# Tuning a minibinder against a toxin-antitoxin system protein

The target is a toxin-antitoxin system protein from the Patescibacteria group, or possibly one domain of it: MKKDFKKWHTAKESIHYQPDDPGIYFRERDIWWSRLGVNIGFEQDGKGESFSRPVLIIKKFNQFLFWAVPLSGRLKENPYYVECVCSDGRTRAAMISQLRLISSKRLTDKIGFADSTSLRAIKKAIKALL

The starting design is a 69-residue minibinder with four helices: SLIDRLLRESDDPPAAATVIAFAVNLRAARAGEGEDPDERYRQDGGDPDALPEVRRQAEEVLDLADREQ

Predicted structure:
């Protein structure tokens, strides 16, 4: 599996040094494009030139930090893939094994939000992993 | 829940959130469904000097979860 770590490293530094954008307002249950970059092994990478993938925001700790899980368009019958019905009309899979604490600087554009039933199921599944 | 209790009892909720996320990743990795939690911690900007303590604390969270099942 070939990944462009050097290009991502450059982009990651740029993201780090960007000024905070006070117009970025995110909430729990939101789904956003997030610049996840290229990661190790089978971890969910961001895609394309922006290294980006949708994430579902699980819990906001402050305006800078939140728990998120990446979303995949591919559904699998797997206890770590939980269905997420989204306000944009698409159904995605939340990868609960890849829960992350990440920076709001990674967020770019809001896609929508998860329906309440999906969010409850996802949170329950995360809690059940412990 | 255990997650809710751990966050409520912590003097530093973001630090607790890091440990809890690590524990979730570790549980999945041990079941063959996750990737290396150490590496995810590093990629998310974790302090490499703190990693052994974070892993130790995450293991304690899993032990506690197992005892309370």
């Amino acid at each position: 599996m070939k990944k462009d770590f050097k290009k991502w490293h450059t982009a990651k530094e740029s993201i780090h040094y960007q000024p905070d954008d006070p117009g970025i307002y995110f909430r729990e249950r939101d789904i956003w494009w997030s610049r996840l970059g290229v990661n190790i092994g089978f971890e969910q990478d961001g895609k394309g030139e922006s290294f980006s993938r949708p994430v579902l925001i699980i819990k906001k700790f402050n305006q800078f930090l939140f728990w998120a899980v990446p979303l995949s368009g591919r559904l699998k019958e797997n206890p770590y893939y939980v269905e997420c019905v989204c306000s944009d009309g698409r159904t995605r899979a939340a990868m609960i094994s890849q829960l992350r604490l990440i920076s709001s600087k990674r967020l770019t554009d809001k896609i929508g939000f998860a329906d309440s039933t999906s969010l409850r199921a996802i949170k329950k599944a995360i809690k059940a992993l412990l | 829940s255990l997650i809710d209790r751990l966050l409520r009892e912590s003097d530093d909720p973001p630090a607790a959130a890091t440990v809890i996320a690590f524990a979730v990743n570790l549980r999945a990795a041990r079941a063959g469904e996750g990737e290396d939690p150490d590496e995810r911690y590093r990629q998310d900007g974790g302090d490499p000097d703190a990693l052994p303590e974070v892993r130790r604390q995450a293991e304690e969270v899993l032990d506690l979860a197992d005892r309370e099942q």

The site includes a hydrophobic patch formed by target Phe61, Trp67, Leu99 and Leu130, which meets binder helices 1 and 2. The following loop and helix 3 reach toward target Tyr80, Glu43 and Arg100, while helix 4 touches Leu130.

All structures and binding effects here are computed predictions, not experimental findings. Each round makes substitutions in the working design, the best so far, and is judged against it.

## Round 1: Gln57→Gly

Binder Gln57, in helix 4, has no lasting contact with the target. Is the Gly variant predicted to bind less well than the working design?

Result: Yes, less well, and it is dropped. The variant cannot be placed reliably on the target. Contacts do not explain this, though flexible glycine may weaken the helix.

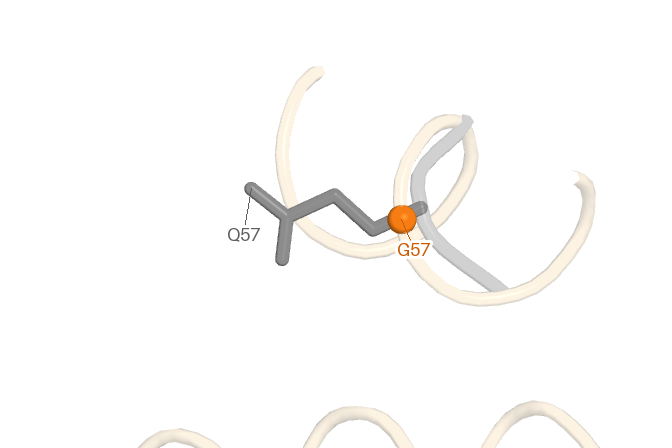
Gln57→Gly, with the old side chain gray and the new orange; target residues are blue in close-ups, but none is near enough here. Each close-up shows one of several predicted models, with close polar atoms joined by dashes; the text counts only contacts that most of the models share.

## Round 2: Glu35→Gly

Binder Glu35, in the loop after helix 2, hydrogen-bonds to the backbone of target Phe42 and rests against Glu43. Does Gly raise, lower or preserve predicted binding?

Result: It raises it greatly, and Gly35 is carried forward. Glycine only grazes target Glu43, but binder Asp36 gains a backbone hydrogen bond to that residue. In this setting, added flexibility may help the loop settle.

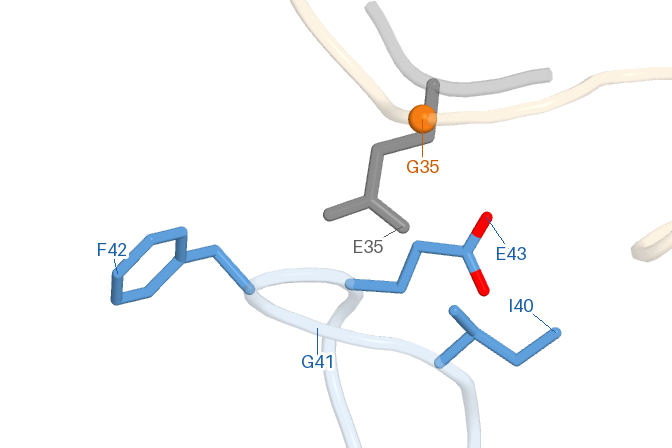
Glu35→Gly beside target Ile40, Gly41, Phe42 and Glu43.

## Round 3: Gly35→Lys

The binder's new Gly35 lies at the edge of target Glu43. Is Lys here expected to enhance or reduce affinity?

Result: It is expected to reduce it sharply, so Gly35 stays. Lysine leans on target Glu43, but binder Asp36 loses its backbone hydrogen bond. A nearby opposite charge apparently does not make up for disturbing the loop.

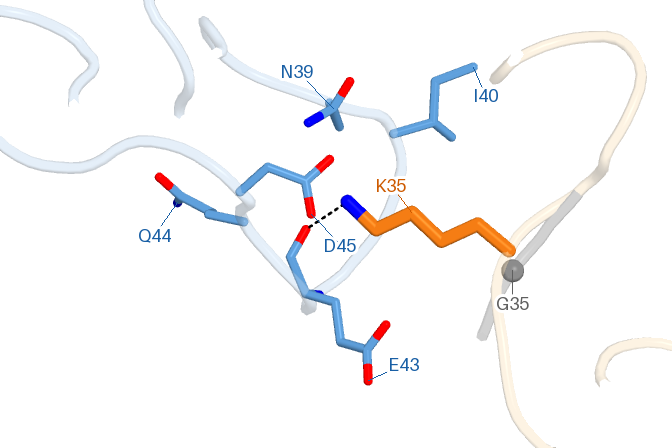
Gly35→Lys with target Asn39, Ile40, Glu43, Gln44 and Asp45.

## Round 4: Val24→Ile

Binder Val24, in helix 2, sits against target Leu99 and Leu130. Is Ile predicted to bring a gain in affinity?

Result: No, predicted affinity is about unchanged, and the substitution is not kept. Isoleucine retains target Leu130 and trades Leu99 for Ser97 and Leu129, plausibly an even exchange.

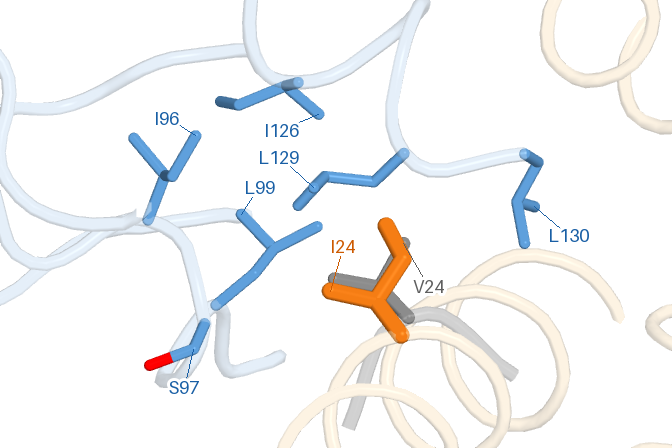
Val24→Ile among target Ser97, Leu99, Leu129 and Leu130.

## Round 5: Glu33→Phe/Arg40→Ala/Gln43→Ala

Binder loop residue Glu33 touches target Tyr80. In helix 3, binder Arg40 forms a salt bridge with target Glu43 and contacts Gln98 and Arg100, while binder Gln43 hydrogen-bonds to target Lys12, Asn39 and Arg106. Is this variant predicted to bind less well?

Result: Yes, far less well, and it is discarded. Phe33 meets target Asn78, Pro79 and Tyr80, but Ala40 loses the salt bridge and Ala43 keeps only its backbone bond to target Arg106. Binder Asn25 also loses its bond to target Ser97. These polar losses may add up, though no single substitution can be blamed.

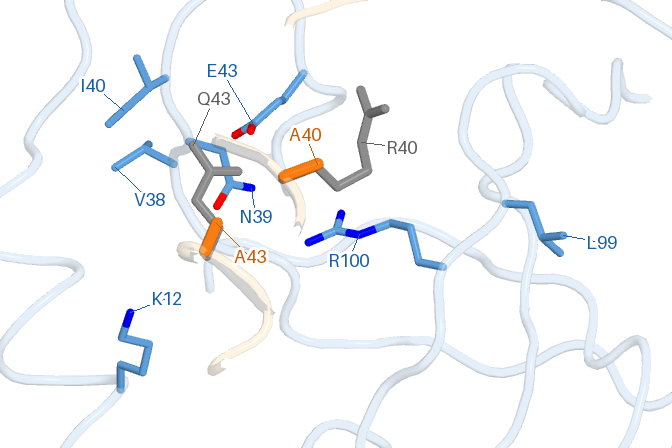
Gln43→Ala and Arg40→Ala near target Lys12, Asn39, Glu43 and Arg100.

## Round 6: Val24→Ile/Ala31→Glu/Arg40→Ile

In binder helix 2, Val24 contacts target Leu99 and Leu130, and Ala31 touches target Tyr80. Binder Arg40 pairs with target Glu43 but lies near the target's positive Arg100. Do these substitutions raise, lower or preserve predicted binding?

Result: They raise it, and all three are kept. Ile24 meets target Leu129 and Leu130, Glu31 hydrogen-bonds to target Tyr80, and binder Ile40 rests on target Glu43 and Arg100. Binder Gln43 gains a hydrogen bond to target Trp8. The new bonds and relief of charge repulsion may both help, but their shares are unknown.

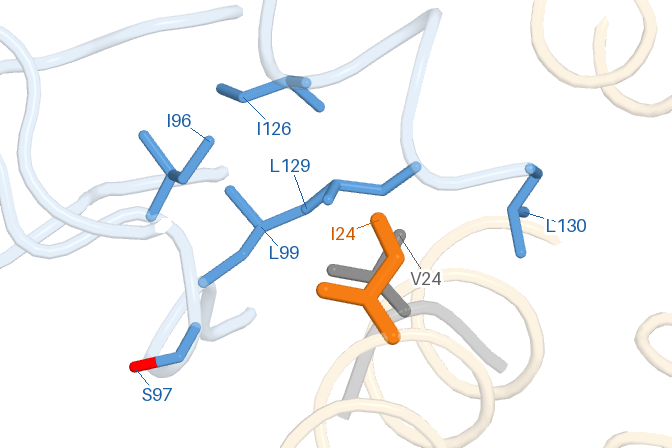
Val24→Ile with target Ile96, Ser97, Leu99, Ile126, Leu129 and Leu130.

## Round 7: Ile20→Val/Asp36→Asn/Glu39→Leu

Binder Ile20 in helix 2 lies on target Trp67, loop residue Asp36 brushes target Glu43, and Glu39 in helix 3 touches target Ile40. Is this set expected to enhance or reduce affinity?

Result: It is expected to do neither, and the working design stands. Val20 still reaches target Trp67, while Asn36 and Leu39 make no persistent contact. New contacts from binder Pro14 to target Leu65 and binder Ile24 to target Ser97 may offset the losses.

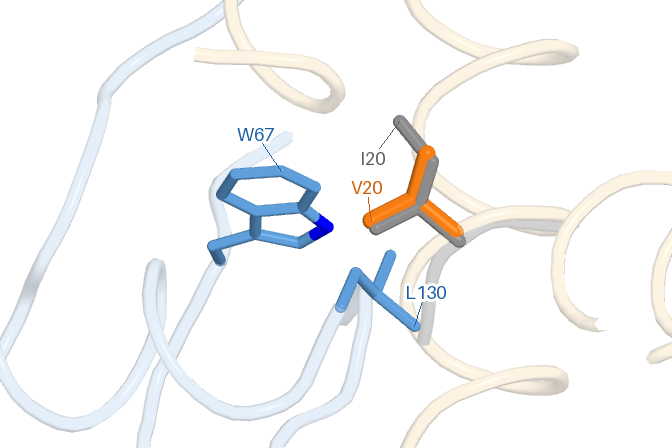
Ile20→Val beside target Trp67 and Leu130.

## Round 8: Ile3→Leu/Glu33→Arg/Ala58→Leu

Binder Ile3 in helix 1 nestles among target Trp67, Ile126, Lys127 and Leu130. Binder Glu33 hydrogen-bonds to target Asn78 and touches Tyr80, while Ala58 in helix 4 has no regular target partner. Is a gain in affinity predicted?

Result: No, predicted affinity falls steeply, and the set is dropped. No dependable bound arrangement emerges. Altered branching, reversed charge or added bulk could each be responsible.

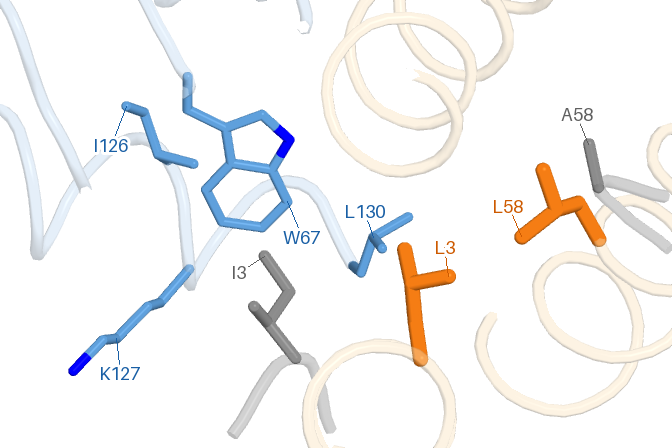
Ile3→Leu and Ala58→Leu, overlaid on the earlier pose, with target Trp67, Ile126, Lys127 and Leu130.

## Round 9: Glu33→Gln/Asp36→Asn/Glu39→Pro

Binder Glu33 engages target Asn78 and Tyr80, binder Asp36 skims target Glu43, and binder Glu39 touches target Ile40. Is this variant predicted to bind less well?

Result: Yes, far less well, so it is set aside. Gln33 and Pro39 keep the same partners, and Asn36 hydrogen-bonds to target Glu43. However, binder Glu31 loses its packing against target Tyr80, and binder Gln43 its bond to target Trp8. Proline may distort helix 3, or removing three negative charges may matter.

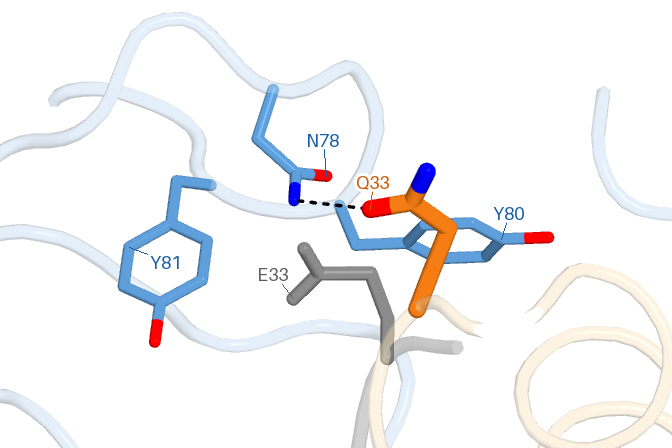
Glu33→Gln near target Asn78, Tyr80 and Tyr81.

## Round 10: Ala65→Glu

Binder Ala65, in helix 4, rests against target Leu130. Does Glu raise, lower or preserve predicted binding?

Result: It lowers it greatly, and Ala65 stays. The binder's placement becomes uncertain. A longer, charged side chain probably fits poorly against this leucine.

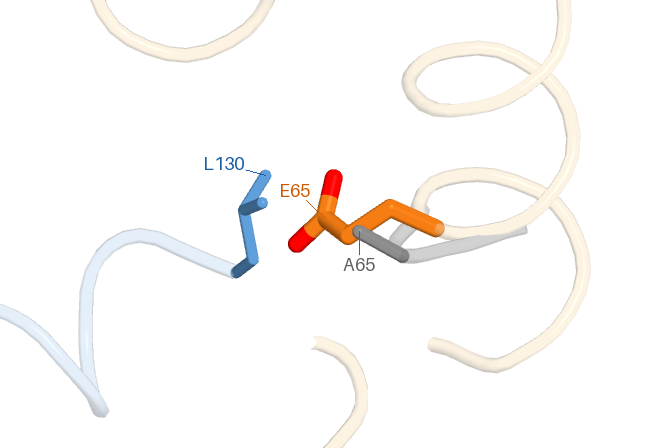
Ala65→Glu beside target Leu130.

## Round 11: Ala65→Phe

The same binder alanine, touching target Leu130, now becomes aromatic. Is Phe expected to enhance or reduce affinity?

Result: It is expected to reduce it sharply, and Ala65 again stays. No trustworthy complex is modelled. Since both charged and hydrophobic replacements fare badly, limited room is the likelier explanation.

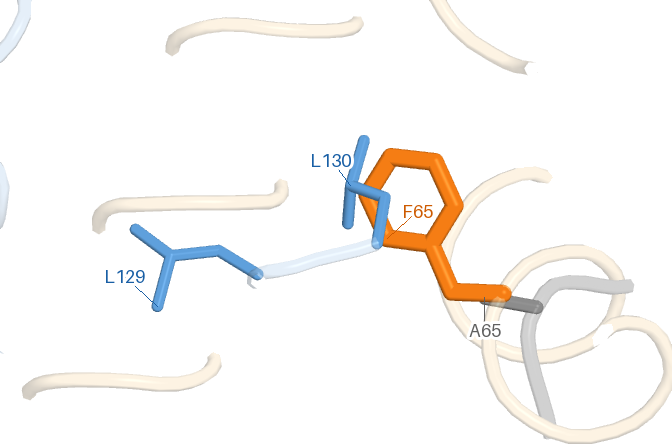
Ala65→Phe, overlaid on the earlier pose, with target Leu129 and Leu130.

## Round 12: Asp4→Trp/Ala28→Leu/Gly34→Tyr

Binder Asp4 in helix 1 forms a salt bridge with target Lys127. Ala28 in helix 2 sits against target Tyr80 and Ser97, and binder loop residue Gly34 grazes target Phe42, Ser97 and Gln98. Is a gain in affinity predicted?

Result: No, predicted affinity drops greatly, and none is kept. The variant finds no clear position on the target. Losing the salt bridge or crowding either small residue's space could explain it.

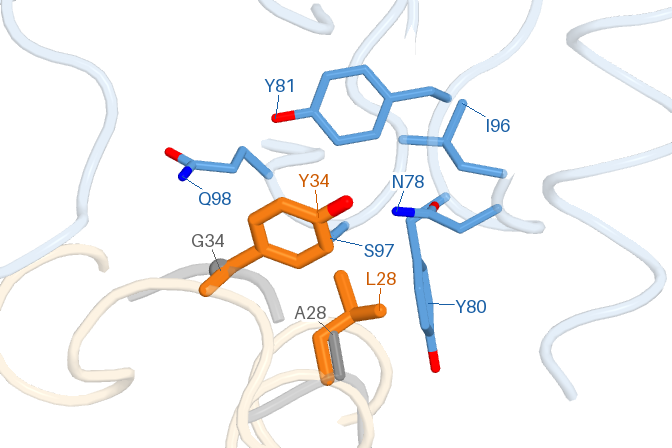
Gly34→Tyr and Ala28→Leu, overlaid on the earlier pose, near target Tyr80, Ser97 and Gln98.

## Round 13: Ala21→Val/Arg27→Phe/Gln43→Tyr

In binder helix 2, Ala21 touches target Leu99 and Arg27 hydrogen-bonds to the backbone of target Leu129. Binder Gln43 bonds to target Trp8 and Arg106. Is this variant predicted to bind less well?

Result: Yes, far less well, and it is discarded. Its contacts cannot be read with confidence. Extra bulk and lost side-chain hydrogen bonds are both plausible causes.

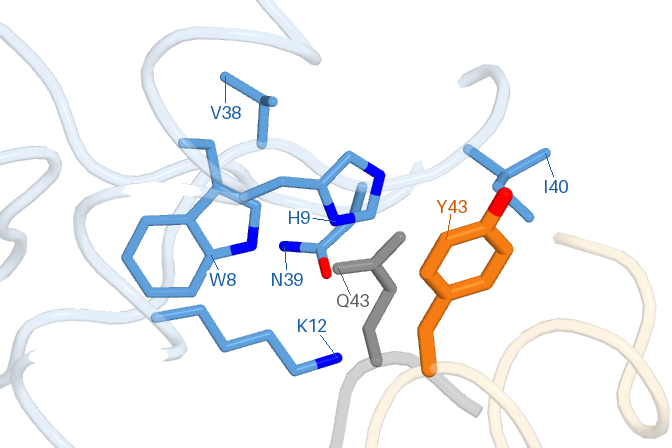
Gln43→Tyr near target Trp8, His9, Lys12 and Asn39.

## Round 14: Ala17→Tyr

Binder Ala17, in helix 2, contacts target Phe61, Trp67 and Leu101, and its backbone hydrogen-bonds to Trp67. Does Tyr raise, lower or preserve predicted binding?

Result: It lowers it greatly, so Ala17 remains. No reliable binding mode appears. Although the neighbors include aromatic rings, tyrosine probably prevents the close approach that the backbone bond needs.

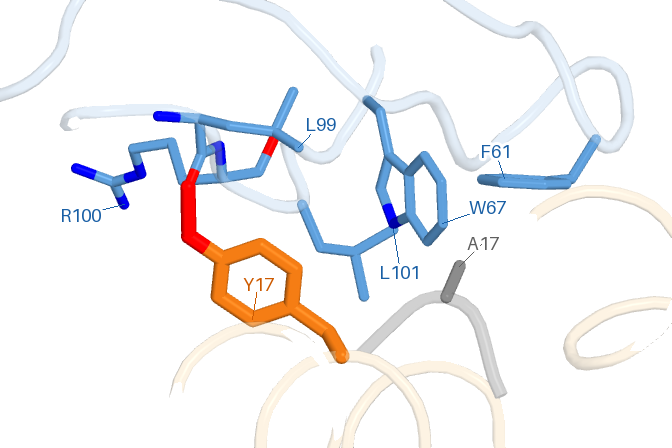
Ala17→Tyr among target Phe61, Trp67, Leu99 and Leu101.

## Round 15: Ala28→Tyr

Binder Ala28, against target Tyr80 and Ser97, now changes alone. Is Tyr expected to enhance or reduce affinity?

Result: It is expected to reduce it severely, and Ala28 is retained. The modelled complex is uncertain. The ring may wedge helix 2 away from the target, which would also fit the Leu28 variant in round 12.

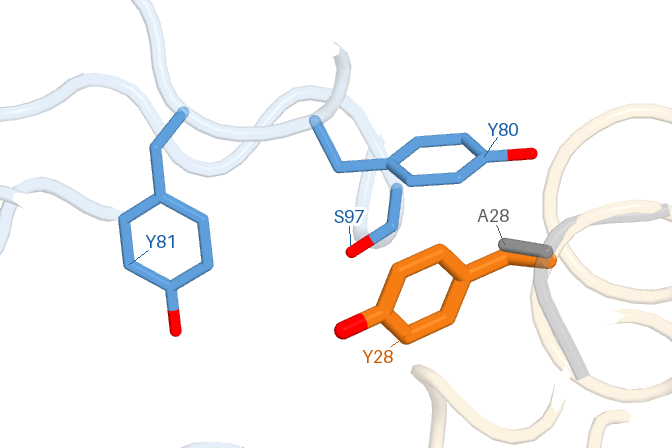
Ala28→Tyr, overlaid on the earlier pose, with target Tyr80, Tyr81 and Ser97.

## Round 16: Ile20→Val/Ala23→Gly/Glu31→Lys

Along binder helix 2, Ile20 lies on target Trp67, Ala23 brushes target Leu130, and Glu31 hydrogen-bonds to target Tyr80. Is a gain in affinity predicted?

Result: No, predicted affinity is much lower, and the set is dropped. The binder has no well-defined placement. Val20 is tolerated in the round 7 combination, so suspicion falls on a helix-loosening glycine or the charge reversal, though neither is isolated.

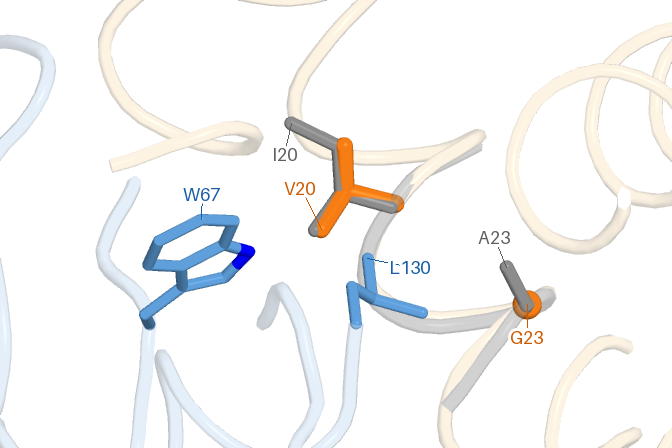
Ile20→Val and Ala23→Gly, overlaid on the earlier pose, with target Trp67 and Leu130.

## Round 17: Gly35→Glu

Binder Gly35 now lightly touches target Glu43 and Gln98, and Glu restores the starting residue. Is this variant predicted to bind less well?

Result: No, it is predicted to bind better, and Glu35 is kept. The binder shifts, and Glu35 rests on target Gln98 instead of its original partners. Binder Gln43 gains contact with target Gly37 but loses its bond to Trp8, and binder Glu31 loses packing against target Tyr80. The round 6 substitutions apparently change what suits this loop.

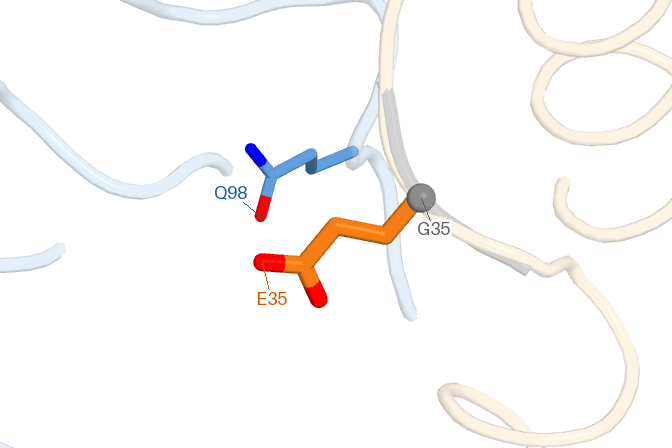
Gly35→Glu beside target Gln98, with the old binder overlaid on the new pose.

## Round 18: Asp47→Pro

Binder Asp47, in the loop after helix 3, touches target Ala11. Does Pro raise, lower or preserve predicted binding?

Result: It roughly preserves it, and Asp47 stays. Proline contacts target Ile15 instead, probably swapping one modest contact for another.

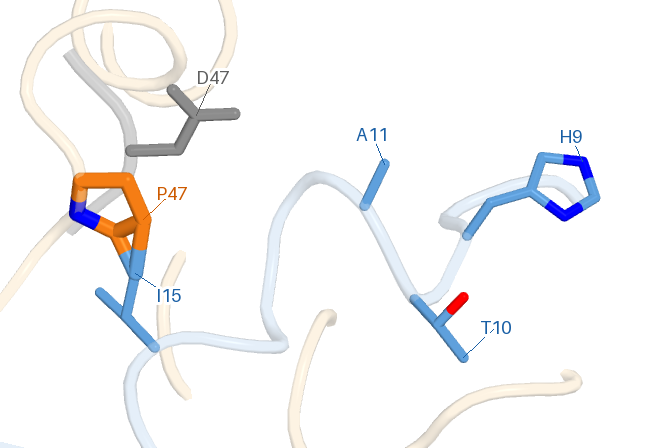
Asp47→Pro near target His9, Thr10, Ala11 and Ile15.

## The final design: Val24→Ile/Ala31→Glu/Arg40→Ile

The best design overall comes from round 17: SLIDRLLRESDDPPAAATVIAFAINLRAAREGEGEDPDEIYRQDGGDPDALPEVRRQAEEVLDLADREQ

Its interface is modelled with confidence, and it is predicted to bind far better than the starting design.

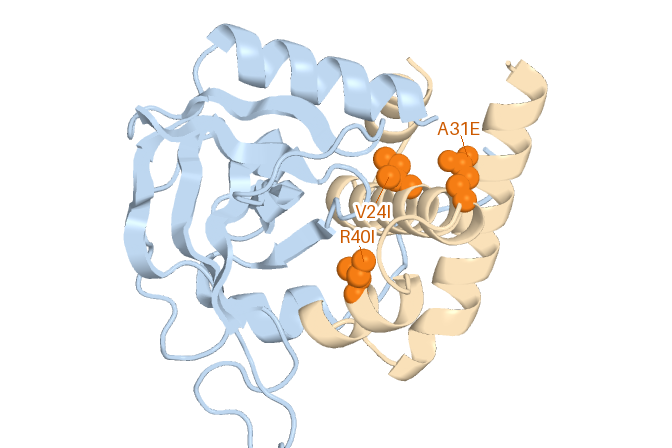
The whole final complex, with the target pale blue, the binder pale orange and side chains that differ from the start as orange spheres.

## What this target wants from a binder

The predictions favor a close hydrophobic fit over target Phe61, Trp67, Leu99 and Leu130, supplied by binder Ile3, Leu7, Ala17, Ile20, Ala21 and Val or Ile at 24. They favor alanine at binder positions 17, 28 and 65, where each larger residue tried alone is very costly.

Polar contacts surround this patch in the favored design. Binder Asp4 and Asp44 form salt bridges with target Lys127 and Arg100, respectively. Binder Asn25 and Arg27 hydrogen-bond to the target backbone, and binder Glu31 and Glu33 to target Tyr80 and Asn78. An uncharged Ile at binder position 40, beside target Arg100, is favored in combination with Ile24 and Glu31.

The predictions argue against glycine at binder position 57, lysine at 35, and the tested combinations that remove the acid at 31 or 33. Whether they favor Gly or Glu at 35 depends on the rest of the binder, so a loop position is worth revisiting after its neighbors change.